Student: Which surface of the target, a DUF177 domain-containing protein from the Terrabacteria group, does this nanobody cover?

Target: MKIDLRKLYSLASVDVDGVITFPEERLKSAGIIRLEDVNVHGKAIINYEDEIELDLDLSGKMYLPCAISLEEVEVPFATKIEEIIGENNINNNFYLDLSDILWENIVLEIPIKVVKEGVQLETSSGKGWSVEEN

Starting nanobody: QVQLQESGGGLVQAGGSLRLSCAVSGIIFSLAYFYWYRQAPGKQRELVAIITRKSLELYADSAKGRFTISRDNTKNTVYLQMDNLKPEDTAVYYCNAVLRGRNYWGQGTQVTVSS

The predicted pose of the binder on its target:
Amino acid sequence: MKIDLRKLYSLASVDVDGVITFPEERLKSAGIIRLEDVNVHGKAIINYEDEIELDLDLSGKMYLPCAISLEEVEVPFATKIEEIIGENNINNNFYLDLSDILWENIVLEIPIKVVKEGVQLETSSGKGWSVEEN
Amino acid sequence: QVQLQESGGGLVQAGGSLRLSCAVSGIIFSLAYFYWYRQAPGKQRELVAIITRKSLELYADSAKGRFTISRDNTKNTVYLQMDNLKPEDTAVYYCNAVLRGRNYWGQGTQVTVSS
Repeated sequence: MKIDLRKLYSLASVDVDGVITFPEERLKSAGIIRLEDVNVHGKAIINYEDEIELDLDLSGKMYLPCAISLEEVEVPFATKIEEIIGENNINNNFYLDLSDILWENIVLEIPIKVVKEGVQLETSSGKGWSVEEN
Repeated sequence: QVQLQESGGGLVQAGGSLRLSCAVSGIIFSLAYFYWYRQAPGKQRELVAIITRKSLELYADSAKGRFTISRDNTKNTVYLQMDNLKPEDTAVYYCNAVLRGRNYWGQGTQVTVSS
């Protein structure tokens, strides 16, 4: 997903909207089985310091292995990205590529572990210790 | 009131160099972004380079390594240094100033590169 720097410098603000995908090797190394419906919505603006401010809503679904059964568990996520990009981080192109920033924020949404609904109910016999709720 | 005047174009042999100038008046120069565009006969106008308020330089792939955009805030002038010129660089070159969403254009200067 790319921001048009010609428009951004001209208009001081541009909308960021779209669906994004990531290479399979990134998903595999992060322990994600697959990603679906990864949507980005928001704005990029130029501030007083001539920096690019991102104000983005990021949402989607990640599919992770159940900690007990290894079956697929759907984990919806939604987060807000508020970041500032200095001019020294622009790669001398007419576009700013957001792929790495978006990926880093997805990685932050990965829960420590997940348990598929129902599996915990049949194996639980004691107190409700937090395996299910984490 | 706003004026952009390009100069420095002309005829040059392939492999040669030219320096284009864009003299700017009627706006606050230090707050503007500047663009160089070019238009060859029968072609769409294309963006060649951008210079930001803090002098970050952005280039088209066709210009990288051969062209250098610069600005002098004390002379209210934008430059395009063009080195190792090729016949495909033949075009009218336009200076464009952008301030608060408003675009200002010069009249253009002809660059002709002979083989």

Tutor: Numbering each chain sequentially, it covers the target's helical Leu5, Arg6, Tyr9 and Ser10, the acidic Glu49 and Asp50, and a stretch from Glu87 to Phe94. All structures and binding outcomes here come from computation, not measurement.

Student: The first step mutates the binder with T52D+Y59S. A colleague expects poorer binding than the start. Is that so?

Tutor: Yes, far poorer in the prediction, with no reliable pose. In CDR2, Thr52 packed on target Tyr9 and hydrogen-bonded to Glu87, while Tyr59 only grazed the target. Aspartate may be repelled by this acidic neighborhood, though neither mutation is isolated.

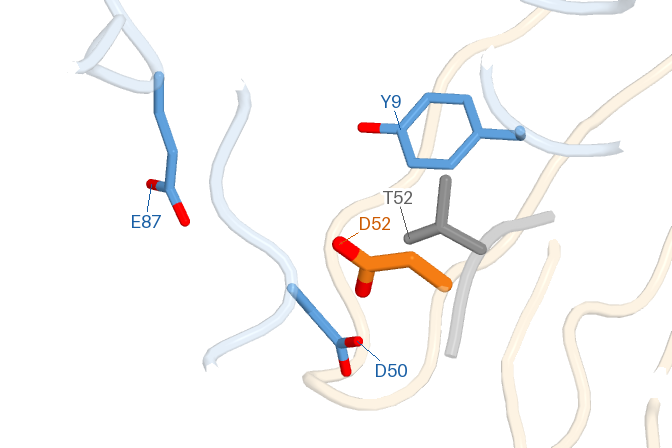
T52D near target Tyr9, Asp50 and Glu87, with the old side chain gray, the new one orange and target residues blue. Here and below, any dashes link polar atoms that lie close in one sampled model; the text goes by what most predictions agree on, which may be fewer bonds.

Student: Is L56F+R100I affinity-enhancing, affinity-reducing or neutral?

Tutor: Affinity-enhancing, as predicted, and it becomes the running best. Phe56 in CDR2 covers target Glu87 and Ile90 as leucine did, with a broader face. In CDR3, Arg100 only brushed target Ser10, whereas Ile100 packs on Ala12. Either nonpolar contact could contribute.

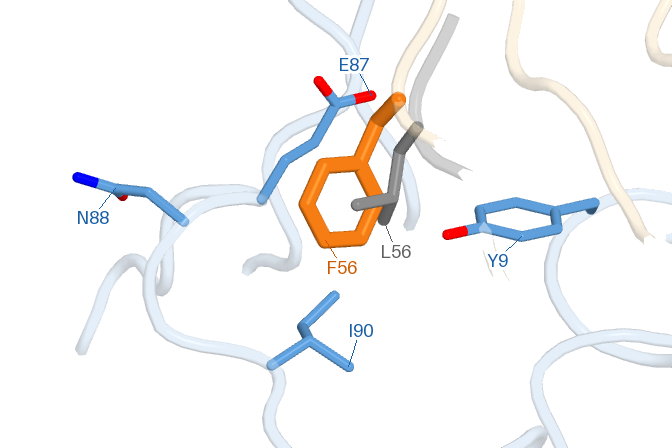
L56F beside target Glu87 and Ile90.

Student: Does Y35R+Y59K weaken or strengthen the association?

Tutor: It is predicted to do neither, so the running best stays. Arg35 in CDR1 keeps tyrosine's hydrogen bond to the backbone of target Arg6 but loses the packing there. Lys59 remains peripheral, like Tyr59. Preserving that bond may be enough.

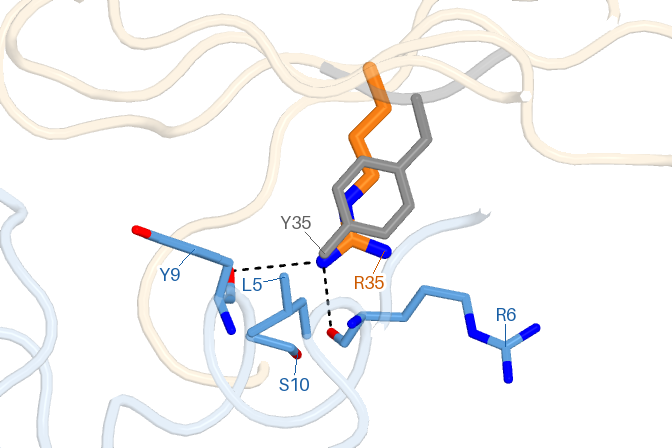
Y35R beside target Arg6 and Tyr9.

Student: Would I50F+Y59R be a gain or a loss?

Tutor: A large predicted loss, with no trustworthy pose. The binder's Ile50, in CDR2, sat against target Tyr9 and Phe94, where a ring may not fit. Peripheral position 59 has accepted lysine, which makes Phe50 the likelier suspect.

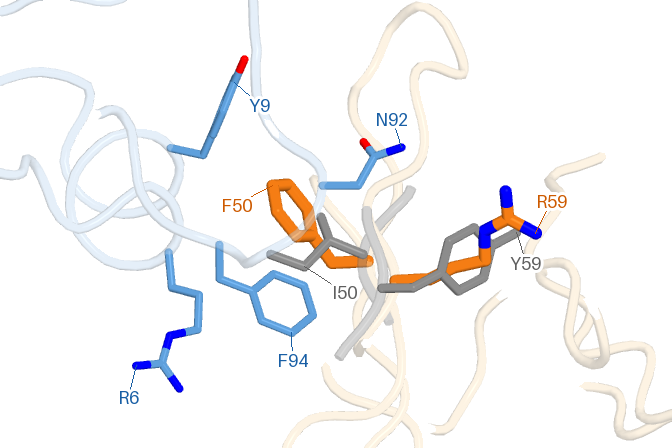
I50F+Y59R with target Arg6, Tyr9 and Phe94.

Student: My colleague thinks L58W+G101A binds more poorly than the running best. Does it?

Tutor: Yes, much more poorly by prediction, and its placement is uncertain. Leu58 in CDR2 packed on target Tyr9 and Phe94, and Gly101 in CDR3 made a backbone hydrogen bond with Ser10. Tryptophan could crowd the first site, or alanine could distort the second.

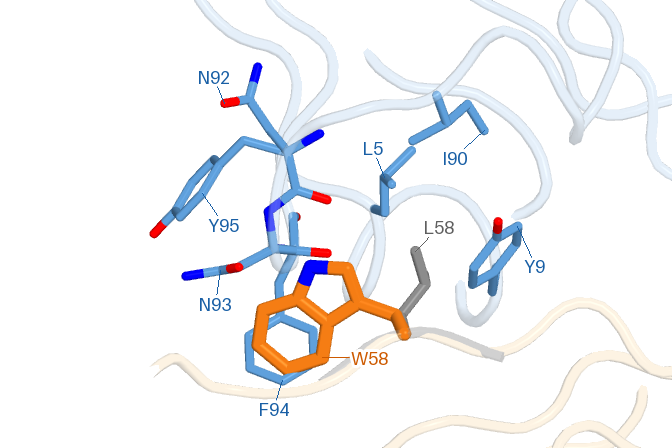
L58W laid onto the earlier design's pose, near target Leu5, Tyr9 and Phe94.

Student: How would you classify Y35G+Y59M?

Tutor: Strongly affinity-reducing in the model, which finds no convincing pose. Glycine has no side chain to replace Tyr35's packing and hydrogen bond at target Arg6, a bond arginine retained. That seems a likelier cause than changing the marginal Tyr59.

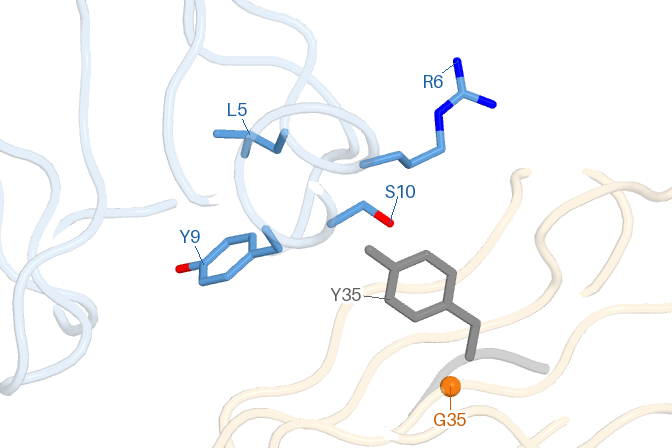
Y35G near target Arg6 and Tyr9.

Student: Does L58Y+V98L weaken or strengthen binding?

Tutor: It greatly weakens predicted binding. Tyr58 keeps leucine's contacts and adds target Leu5, Ile90 and a hydrogen bond to Tyr9, while Leu98 in CDR3 packs on Ser10 as valine did. However, binder Tyr35 and Arg53 lose their bonds to the target backbone, and Ile50 leaves target Tyr9. Extra bulk may displace neighboring contacts.

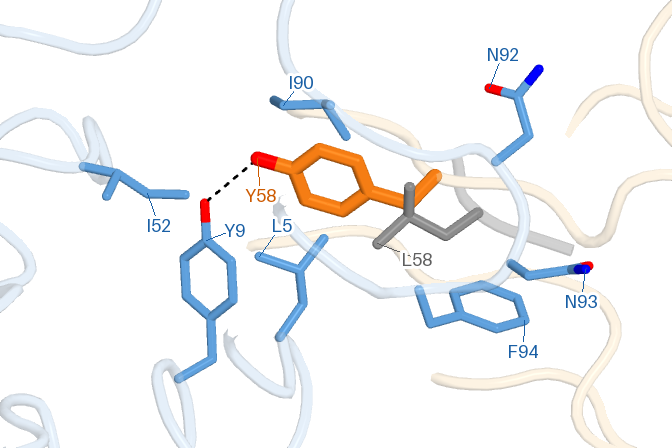
L58Y among target Leu5, Tyr9, Ile90 and Phe94.

Student: Is F56I+I100Q a gain or a loss?

Tutor: A predicted loss. Ile56 touches target Asp50 instead of Glu87 and Ile90, and polar Gln100 gives up the Ala12 contact. Both positions had changed in the earlier gain, so their shares remain unclear.

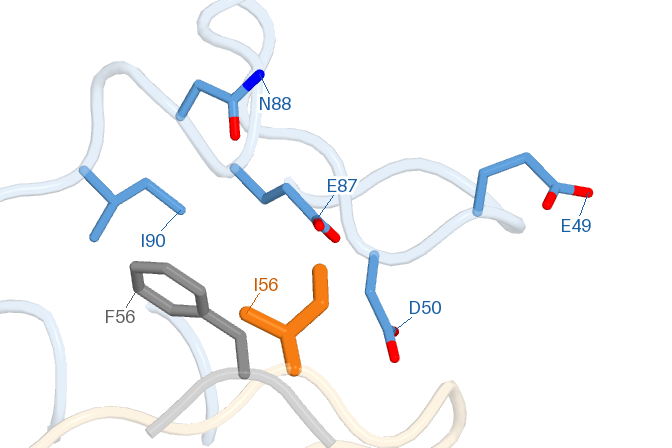
F56I with target Asp50, Glu87 and Ile90.

Student: My colleague expects I28T+Y33F to bind more poorly. Is that true?

Tutor: No, it is predicted to bind more strongly and becomes the running best. In CDR1, neither residue at 28 touches the target steadily. Phe33 keeps tyrosine's packing on target Tyr9 and Asp50 but loses the hydrogen bond to Asp50. Binder Thr52 and Phe56 now pack on Asp50, although Phe56 leaves Ile90. The hydroxyl appears dispensable, but the contacts don't clearly explain the gain.

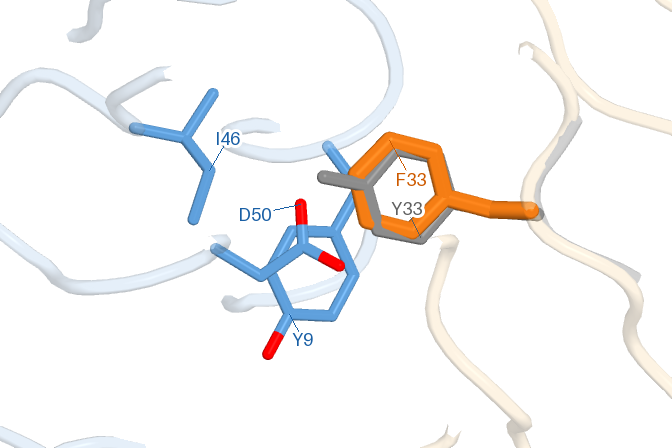
Y33F beside target Tyr9 and Asp50.

Student: Which class does R53F+F56L fall into?

Tutor: Sharply affinity-reducing in the prediction, without a dependable pose. Arg53 in CDR2 formed a salt bridge with target Asp50 and a hydrogen bond to the Asn47 backbone, and phenylalanine's ring can supply neither. Phe56 packed on target Asp50 and Glu87, but leucine held that position in the starting complex, so losing arginine probably matters more.

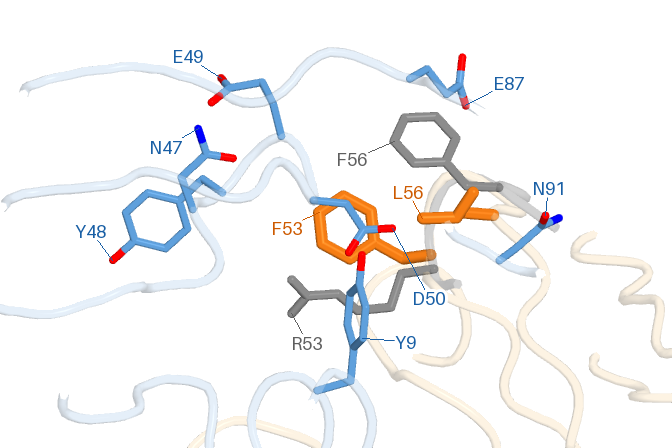
R53F+F56L near target Asn47, Asp50 and Glu87.

Student: Does I50L+F56L strengthen or weaken the association?

Tutor: It weakens it in the model. Leu50 still meets target Tyr9 and Phe94, and Leu56 keeps Glu87 while trading Asp50 for Ile90. Binder Leu58 loses its contact with target Tyr9, suggesting a less snug fit.

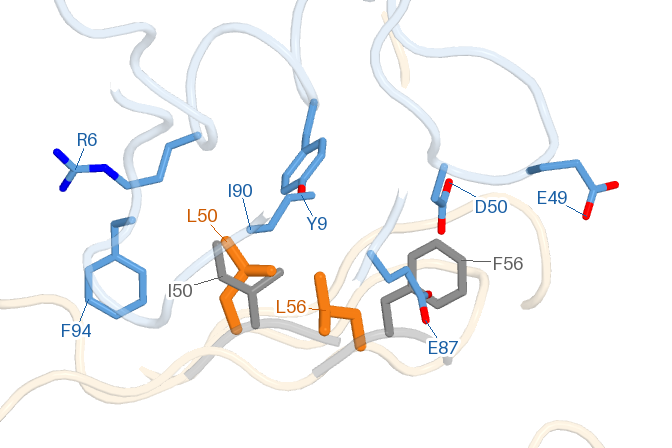
I50L+F56L with target Tyr9, Glu87, Ile90 and Phe94.

Student: Would I50L+I100L be a gain or a loss?

Tutor: A predicted loss. Leu50 keeps isoleucine's partners, but binder Leu58 again leaves target Tyr9, and Tyr35 loses its bond to Arg6. Leu100 fails to hold target Ala12. Isoleucine's branching may suit both sites, though neither mutation appears alone.

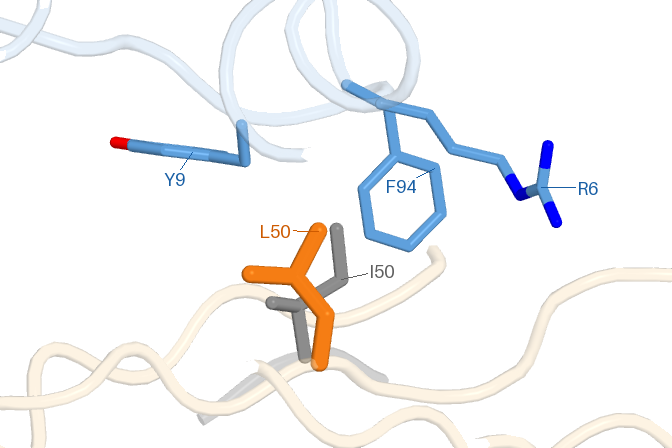
I50L beside target Arg6, Tyr9 and Phe94.

Student: Is my colleague right that F33L+I100S binds more poorly?

Tutor: Yes, predicted binding is far weaker. Leu33 retains target Tyr9 but not Asp50, and Ser100 lets go of Ala12. The backbone bond from binder Gly101 to target Ser10 also disappears. Smaller side chains may leave both loops less supported.

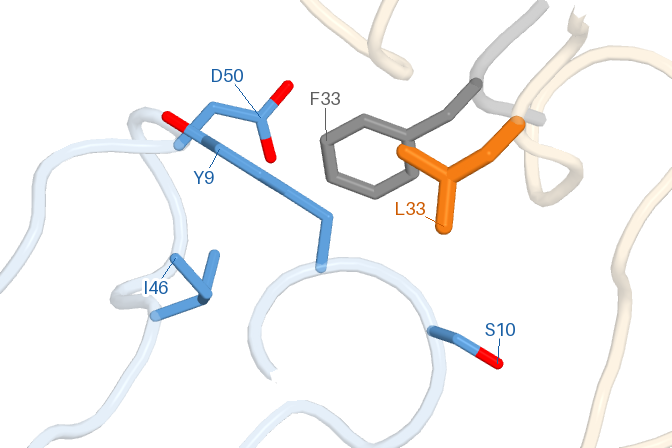
F33L near target Tyr9 and Asp50.

Student: How do you classify F33R+V98A?

Tutor: Heavily affinity-reducing, as computed, and no pose is credible. Arginine might seem suited to target Asp50, but it replaces a ring that also packed on Tyr9. Alanine trims the valine that rested on target Ser10. Either could be responsible.

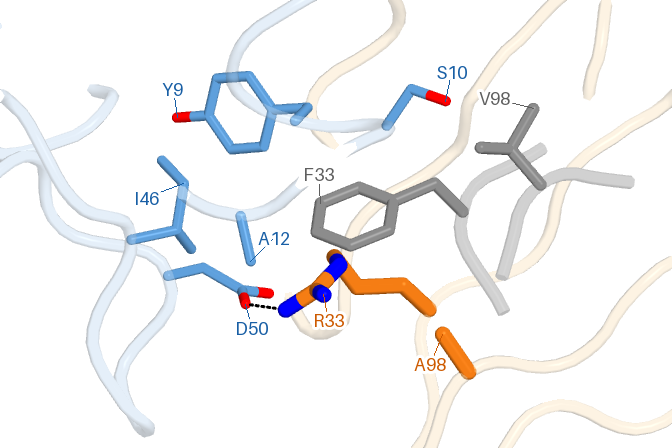
F33R+V98A with target Tyr9, Ser10 and Asp50.

Student: Does E57P+N103H weaken or strengthen binding?

Tutor: It strengthens predicted binding and is carried forward. His103 in CDR3 hydrogen-bonds to target Ser10, where asparagine had no steady contact. In CDR2, Glu57 only skimmed target Glu87, and Pro57 makes no lasting contact. Binder Lys54 also regains its salt bridge with target Glu49. The new bond, removal of a negative charge or a stiffer loop could each help.

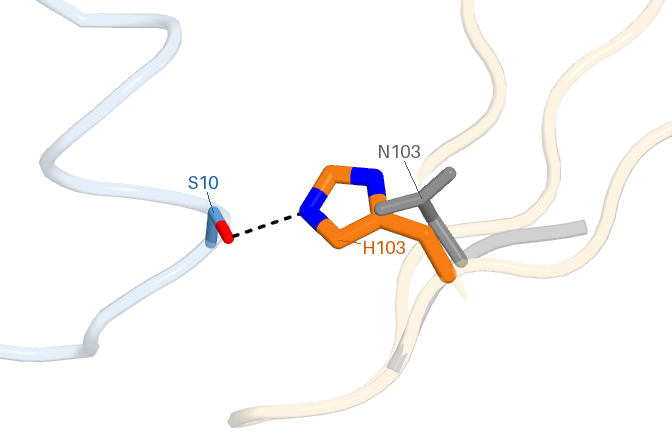
N103H beside target Ser10.

Student: Which design is best overall?

Tutor: That one, carrying I28T+Y33F+L56F+E57P+R100I+N103H. It has a confidently modelled interface and is predicted to bind far better than the start.

Final nanobody: QVQLQESGGGLVQAGGSLRLSCAVSGITFSLAFFYWYRQAPGKQRELVAIITRKSFPLYADSAKGRFTISRDNTKNTVYLQMDNLKPEDTAVYYCNAVLIGRHYWGQGTQVTVSS

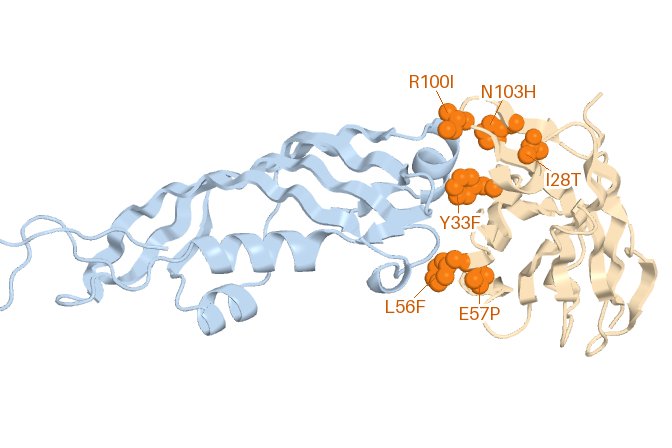
The final complex, with the target pale blue, the binder pale orange and side chains that differ from the start as orange spheres.

Student: What does this target want from a binder?

Tutor: The predictions favor closely fitted nonpolar side chains around target Tyr9 and Phe94, namely the binder's Phe33, Ile50 and Leu58, with Phe56 over target Glu87 and Ile90. Facing target Glu49 and Asp50, they favor neutral Thr52 and positive Arg53 and Lys54. Binder position 35 seems to need a long hydrogen-bond donor for the target's Arg6 backbone, while binder Val98, Gly101 and His103 hold target Ser10. Ile100 fares best among the residues tried there, although its contact with target Ala12 does not persist in the final model.

Because the mutations came in pairs, individual effects are inferred. Still, the predictions argue against larger rings at binder positions 50 and 58, an acid at 52, glycine at 35, and giving up the ring at 33 or the arginine at 53.